Side-chain changes in a minibinder against ribonuclease H

The binder covered an exposed strand of ribonuclease H from Actinomycetota, together with the helices on either side. It was a 68-residue minibinder whose first strand paired with that target strand. All structures and binding effects here came from computational prediction, and none was measured at the bench.

Target sequence: MSAQRVVVATDGSCLRNPGPGGWAWAAEDGRHGSGGHDNTTNNLMELRAVYELLGAFPEDTPLLIQADSMYVINIFTRWLDGWRAKGWKTTSKKPVLNREAIEMIASRLEGRDIRWEHVKGHAGHVLNERVDTLARAAATAVRDASGAE

Starting binder: RSSIWPNMYRVFPVRTSSGRIVLVLIRPDDDGDSDTVRVIILLPDGDRRFFRLPSRSGVRRVIERVVR

The two are predicted to dock like this:
Amino acid sequence: MSAQRVVVATDGSCLRNPGPGGWAWAAEDGRHGSGGHDNTTNNLMELRAVYELLGAFPEDTPLLIQADSMYVINIFTRWLDGWRAKGWKTTSKKPVLNREAIEMIASRLEGRDIRWEHVKGHAGHVLNERVDTLARAAATAVRDASGAE
Amino acid sequence: RSSIWPNMYRVFPVRTSSGRIVLVLIRPDDDGDSDTVRVIILLPDGDRRFFRLPSRSGVRRVIERVVR
Repeated sequence: MSAQRVVVATDGSCLRNPGPGGWAWAAEDGRHGSGGHDNTTNNLMELRAVYELLGAFPEDTPLLIQADSMYVINIFTRWLDGWRAKGWKTTSKKPVLNREAIEMIASRLEGRDIRWEHVKGHAGHVLNERVDTLARAAATAVRDASGAE
Repeated sequence: RSSIWPNMYRVFPVRTSSGRIVLVLIRPDDDGDSDTVRVIILLPDGDRRFFRLPSRSGVRRVIERVVR
């Protein structure tokens, strides 16, 4: 019998790709976090949101992670095991992009009770709208902080 | 544990004692020192203030100093 599952949404966004970007996560219970980087990619920010949320919750807290990124969903529900078995190459034999970030997330997933849910659009889902707002605001803040003094 | 994304900022909106809201960006101060932070305060007029603090505990005080 697991503890009560916490629902958490994640999002990542960039103003240019590559360029200033932001990440966010938010839980139904009100916990949240956000941040950014002045030169990053959409996919890295999507991954960063997951990495940060896993560090914010005790390891024994079961999570339902909602993401609108099929990249994130596919990595952690379909591709990771194959990549580990095949030396981190795509089917076209190219190196898997963002391997180090993915490995760091996989390390944090170890032993945890995690469920993934792909969510689409903004069909009134409060957590998805919240993280989209937080991620975009973080990206804008990082862009504005990076200007000339 | 080091981040693979150097210069990653955490971003906080902060309400000052005067009721103004500013954005605060915080990141670790580089490679070896887990306690020291770099802080950027984005002021409403577009100005930015930069600090290097020995820990996060001083962040509120510098915000109140620069935002009156």

Each mutant was compared with the parent sequence, meaning the best design up to that point.

L25M was predicted to impair binding. Leu25, on the binder's second strand, had rested against target Ala141, Val142 and Ala145. The mutant could not be placed reliably, but a compact, branched leucine may suit that helix face better than a flexible methionine.

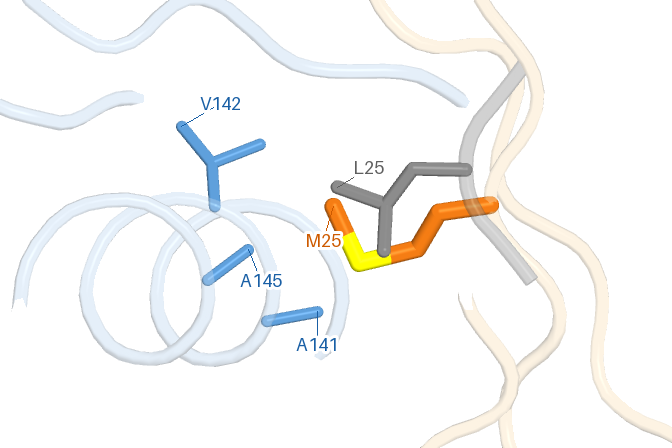
L25M beside target Ala141, Val142 and Ala145, with the old side chain gray, the new one orange and target residues blue. These views use one predicted model apiece and draw its polar contacts as dashes; the text counts only contacts that most of the models share.

For Y9E+L42Q, the predicted call was greatly reduced binding. Binder Tyr9 had paired its backbone with target Gly36 and touched Val142, while binder Leu42 covered target Ala141, Asp144 and Ala145. No dependable complex emerged. Both changes put polar groups against largely nonpolar surface, and either could have been responsible.

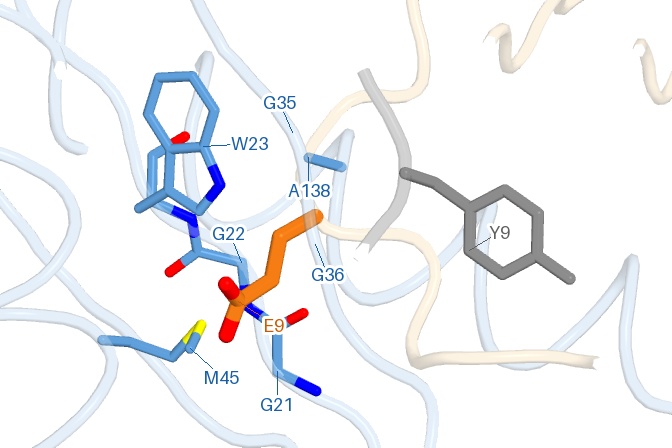
Y9E laid onto the earlier pose, near target Trp23, Gly36 and Met45.

I4L lowered the predicted affinity. Ile4, in the binder's opening loop, had touched target Glu100, Ala101 and Met104, and of these leucine kept only Ala101. Small gains by binder Trp5 and Arg48 apparently did not compensate, suggesting that shape mattered here as well as hydrophobicity.

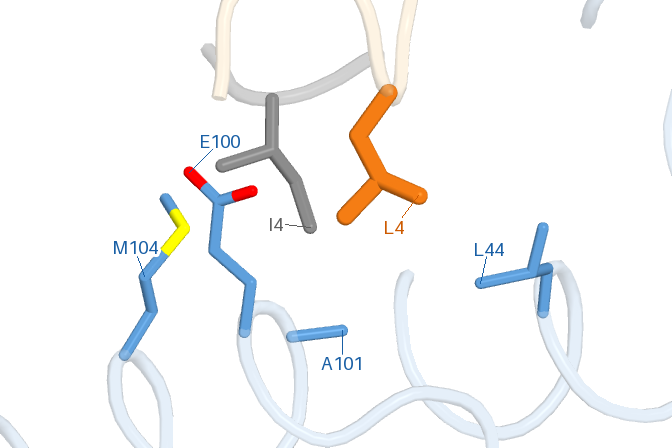
I4L with target Leu44, Glu100, Ala101 and Met104.

M8V was expected to leave the complex essentially unchanged. On the binder's first strand, valine kept methionine's contacts with target Gly36 and Arg48, gave up His37 and Met45, and reached Trp23. The trade seemed even, and Met8 stayed.

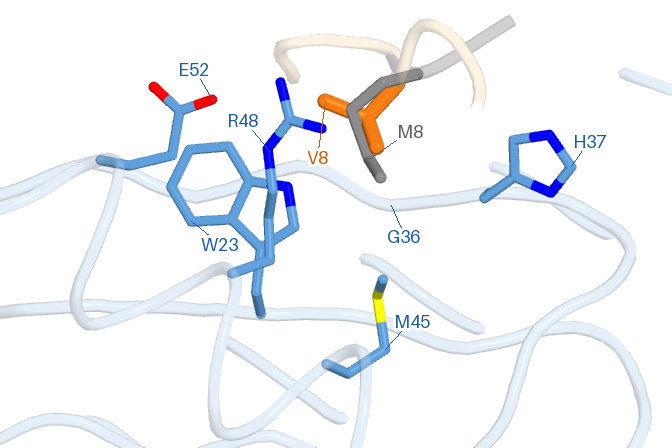
M8V with target Trp23, Gly36, His37, Met45 and Arg48.

With Y9W in place, modelled binding was stronger than for the parent sequence. Tryptophan preserved the backbone pairing with target Gly36 and the Val142 contact, and its larger ring also reached Glu149 in the target's tail. Binder Arg38 gained a salt bridge to Glu149, binder Ile40 met Ala148, and binder Arg48 shifted its hydrogen bond from the Ala145 backbone to that of Asp144. Engaging the tail probably helped, and this mutant became the parent sequence.

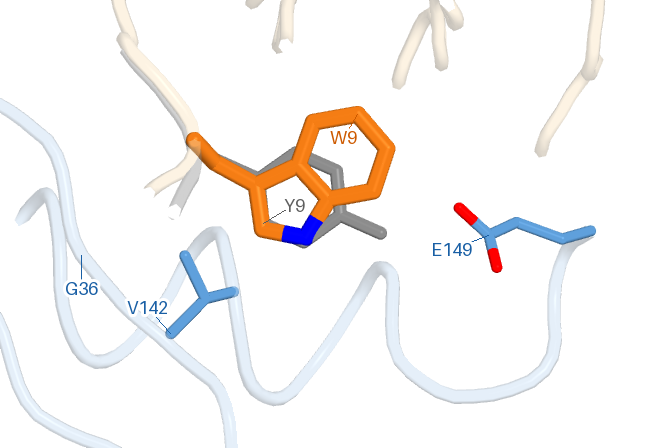
Y9W with target Gly36, Val142 and Glu149.

W5D+F50H was predicted to reduce affinity sharply. Binder Trp5 had lain against target Leu44, Leu47, Arg48, Tyr51, Ala101 and Met104, and Phe50, on the binder's fourth strand, against target Ala148 and Glu149. The mutant's placement was uncertain. A small, charged aspartate would cover tryptophan's patch poorly, though the histidine may also have contributed.

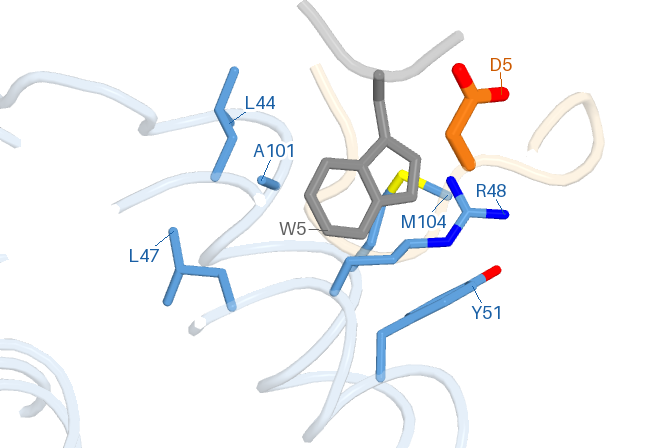
W5D laid onto the earlier pose, near target Leu44, Arg48, Tyr51 and Met104.

W9Y+V11S severely impaired predicted binding. Binder Trp9 had paired with target Gly36, while binder Val11 hydrogen-bonded to target Ser34 and touched Gly35 and Ala138. No reliable arrangement was found. Tyrosine had been tolerated in the starting design, which cast suspicion on serine, a less hydrophobic residue and a poorer strand former than valine, but V11S was not tested alone.

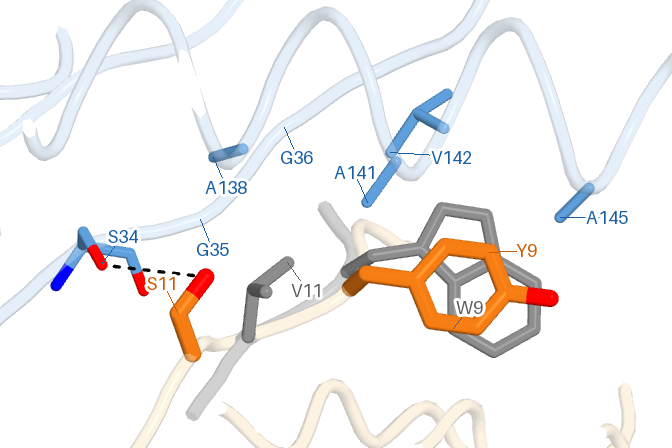
W9Y+V11S with target Ser34, Gly35, Gly36, Ala138 and Val142.

The prediction for I4V+L25Y+R48H was much weaker binding. In this parent sequence, binder Ile4 touched target Leu44, and binder Leu25 touched Val142 and Ala145. Binder Arg48 hydrogen-bonded to the backbone of target Asp144 and Ser146. Tyrosine might have crowded the helix and histidine fallen short of that backbone, but without a trustworthy pose neither idea could be checked.

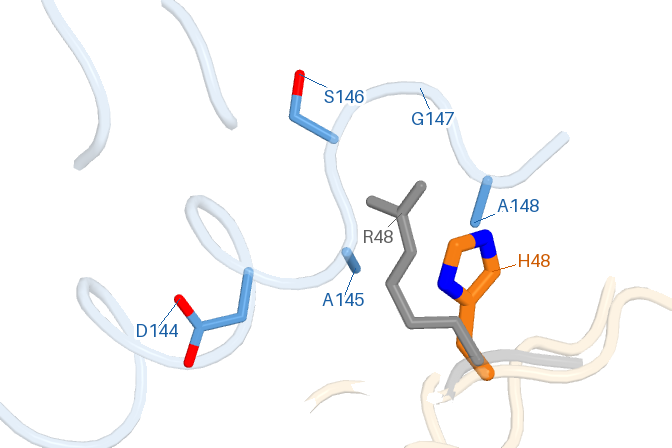
R48H laid onto the earlier pose, near target Asp144, Ser146 and Ala148.

S2N kept the computed affinity about the same. Ser2, in the binder's opening loop, had only grazed target Glu100, and asparagine found no lasting partner. The position seemed to contribute little, and serine stayed.

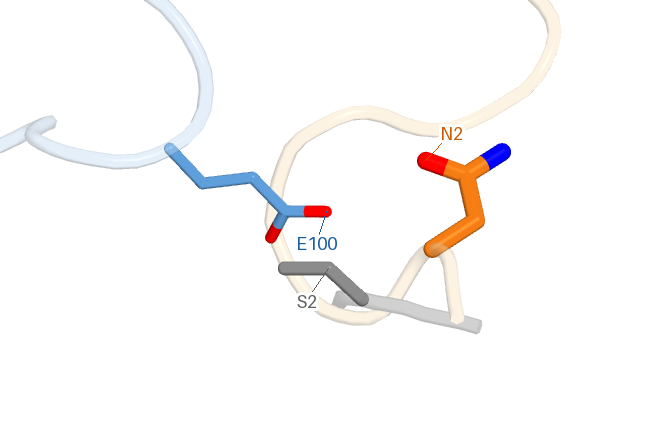
S2N near target Glu100.

N7G+R10H was expected to strengthen the complex. Arg10, on the binder's first strand, had formed a salt bridge with target Glu52. Histidine hydrogen-bonded to that glutamate instead and also lay against target Trp23, so its ring may have suited both neighbours. Binder Gly7 brushed target Gly36 and His37, and might have eased the turn into the strand. Binder Trp5 lost target Leu44 and binder Phe50 lost Ala148. The two changes were not separated, and both were carried forward.

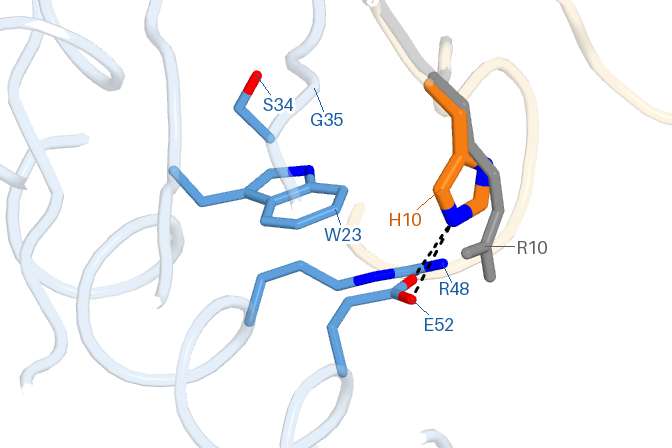
R10H with target Trp23, Ser34, Gly35, Arg48 and Glu52.

With H10Q+R27H in place, modelled binding was far weaker than for the parent sequence. Glutamine removed the ring that had met target Trp23 and Glu52. Arg27, on the binder's second strand, had formed a salt bridge with target Glu149, which a shorter, mostly neutral histidine would struggle to replace. The mutant had no dependable pose, and either loss could have mattered.

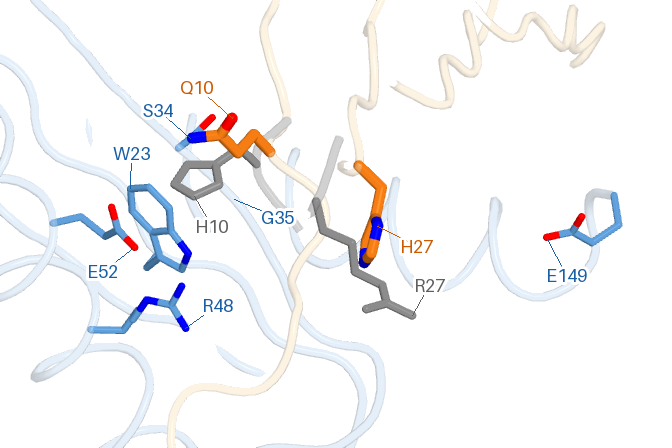
H10Q+R27H with target Trp23, Glu52 and Glu149.

R1I+S2R+F50V was predicted to reduce affinity greatly. Binder Ile1 reached target Met104, where arginine had merely skimmed Glu100, and binder Arg2 found no stable partner. Val50 lost phenylalanine's contact with target Glu149, and binder Trp9, Arg27 and Arg38 lost that glutamate too. This pointed toward F50V, although it was not isolated.

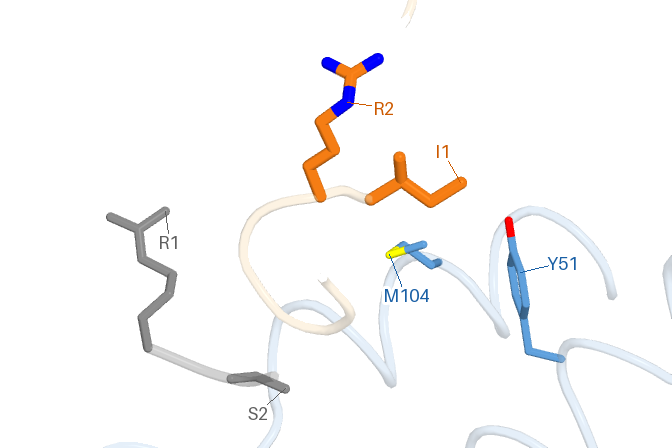
R1I+S2R with the old binder laid onto the new pose, near target Tyr51 and Met104.

P6H+G58D+I63V improved predicted binding. Binder His6 kept the backbone hydrogen bond that proline had made to target His37. Positions 58 and 63, in the binder's helix, had no consistent target contact before or after. Binder Phe50 regained target Ala148, but the contacts did not really explain the improvement. All three changes entered the parent sequence.

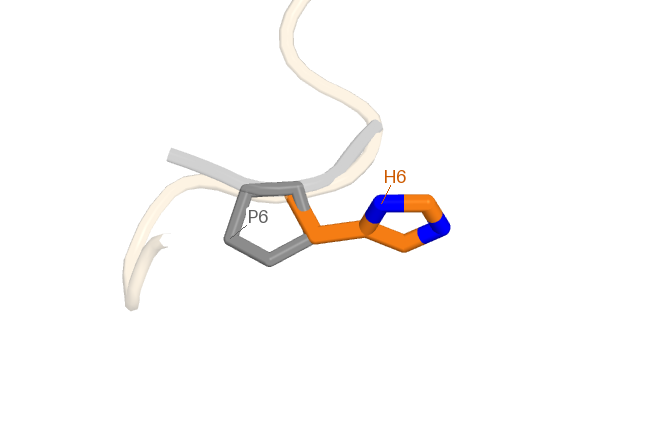
P6H, with no target residue close enough to be drawn.

For I4N+R27L+R48I, the predicted call was a large loss of binding. Asparagine put a polar group where binder Ile4 had met target Glu100, Ala101 and Met104. Leucine could not make binder Arg27's salt bridge to target Glu149, nor could isoleucine supply binder Arg48's hydrogen bonds to the target backbone. The complex was poorly defined, and the three effects could not be separated.

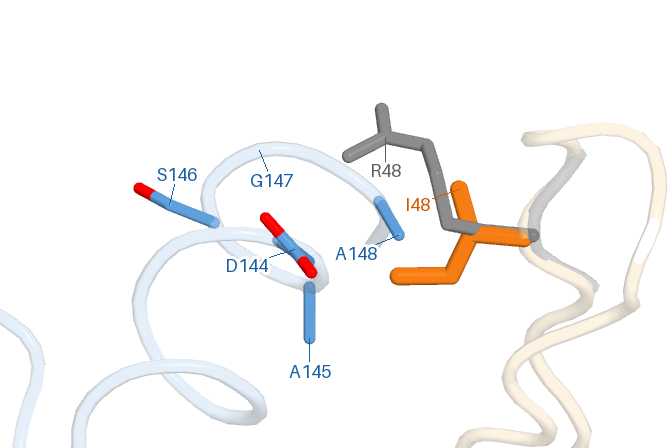
R48I laid onto the earlier pose, near target Asp144, Ser146 and Ala148.

I40L lowered the predicted affinity sharply. Ile40, on the binder's third strand, had touched target Ala145 and Ala148, whereas leucine kept only Ala145. Binder Trp9 also lost target Glu149, Leu42 lost Asp144, and Leu25 traded Ala145 for Ala141. Moving a single branch point seemed to unsettle the fit of the surrounding sheet.

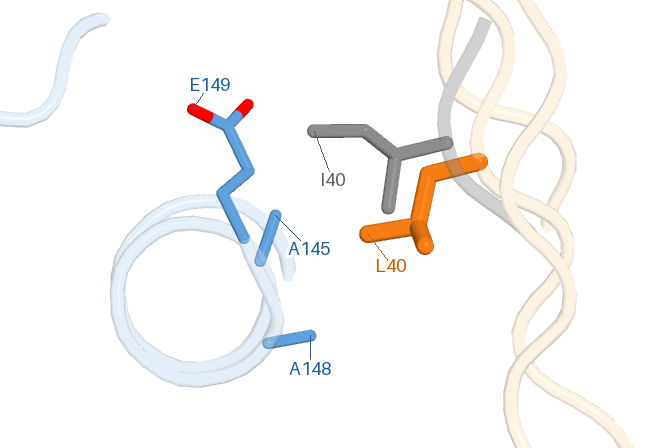
I40L with target Ala145, Ala148 and Glu149.

I4P was expected to leave the complex about as stable as before. Proline kept isoleucine's contacts with target Glu100, Ala101 and Met104, which may explain why it was tolerated where leucine had not been. Ile4 was retained.

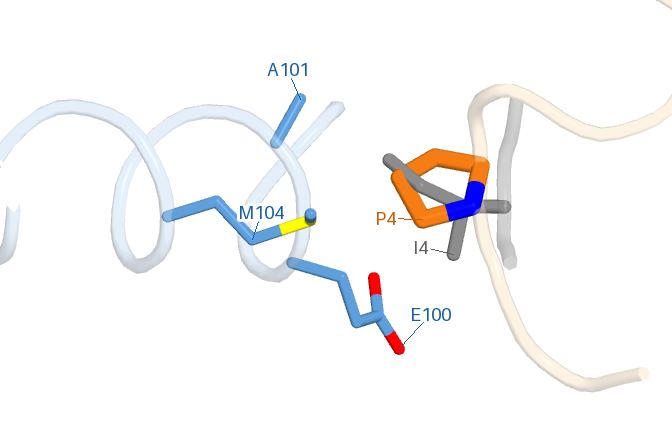
I4P with target Glu100, Ala101 and Met104.

With F50R in place, modelled binding was far weaker than for the parent sequence. Binder Phe50 had rested against target Ala148 and Glu149. Arginine hydrogen-bonded to the Ala145 backbone rather than pairing with the glutamate, and binder Trp9, Arg27 and Arg38 all lost Glu149, as they had in the mutant containing F50V. The phenyl ring probably held the target's tail where those residues could reach it.

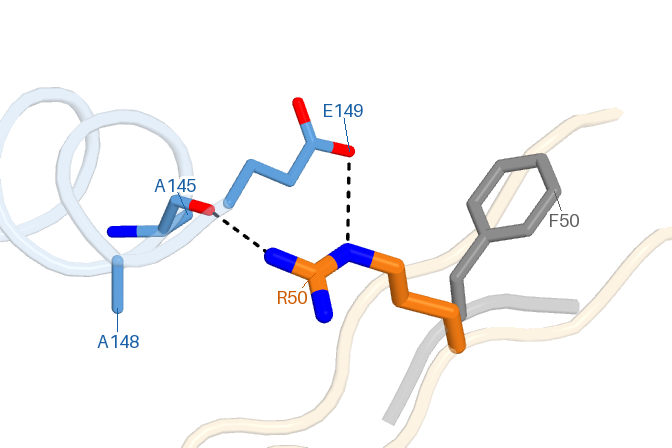
F50R with target Ala145, Ala148 and Glu149.

The best design overall carried P6H+N7G+Y9W+R10H+G58D+I63V. It was predicted to bind far better than the starting binder, with a confidently modelled interface.

Final binder: RSSIWHGMWHVFPVRTSSGRIVLVLIRPDDDGDSDTVRVIILLPDGDRRFFRLPSRSDVRRVVERVVR

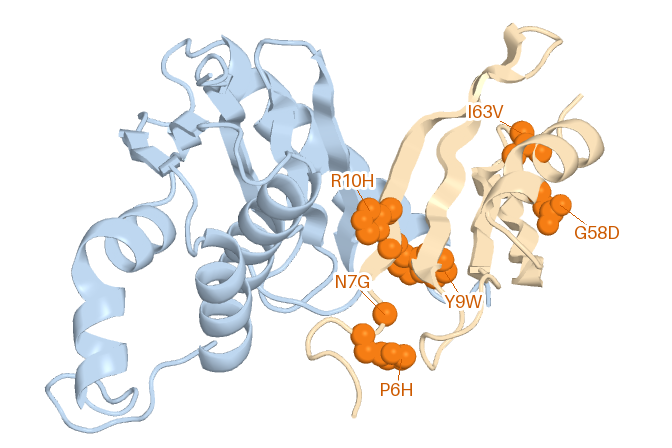
The final complex, with the target pale blue, the binder pale orange and side chains that differ from the start as orange spheres.

Taken together, the predictions favored a binder strand paired with target Ser34 and Gly36, carrying tryptophan at position 9 and valine at 11. Histidine at 10, introduced alongside Gly7, met target Trp23 and Glu52. In the binder's opening loop, they favored Trp5 against target Arg48, Tyr51 and Ala101, and isoleucine or proline at 4. Position 8 accepted methionine or valine, and position 2 serine or asparagine.

Over the target's last helix and tail, the predictions favored closely fitted nonpolar side chains at binder Leu25, Ile40, Leu42 and Phe50. Around these, binder Arg27 and Arg38 paired with target Glu149, and binder Arg48 hydrogen-bonded to the target backbone. The predictions argued against replacing Phe50, and against even conservative changes such as I4L, L25M and I40L. Polar residues at binder positions 5, 9, 11 and 42, and removal of Arg27 or Arg48, also looked best avoided, though that evidence came only from combined changes.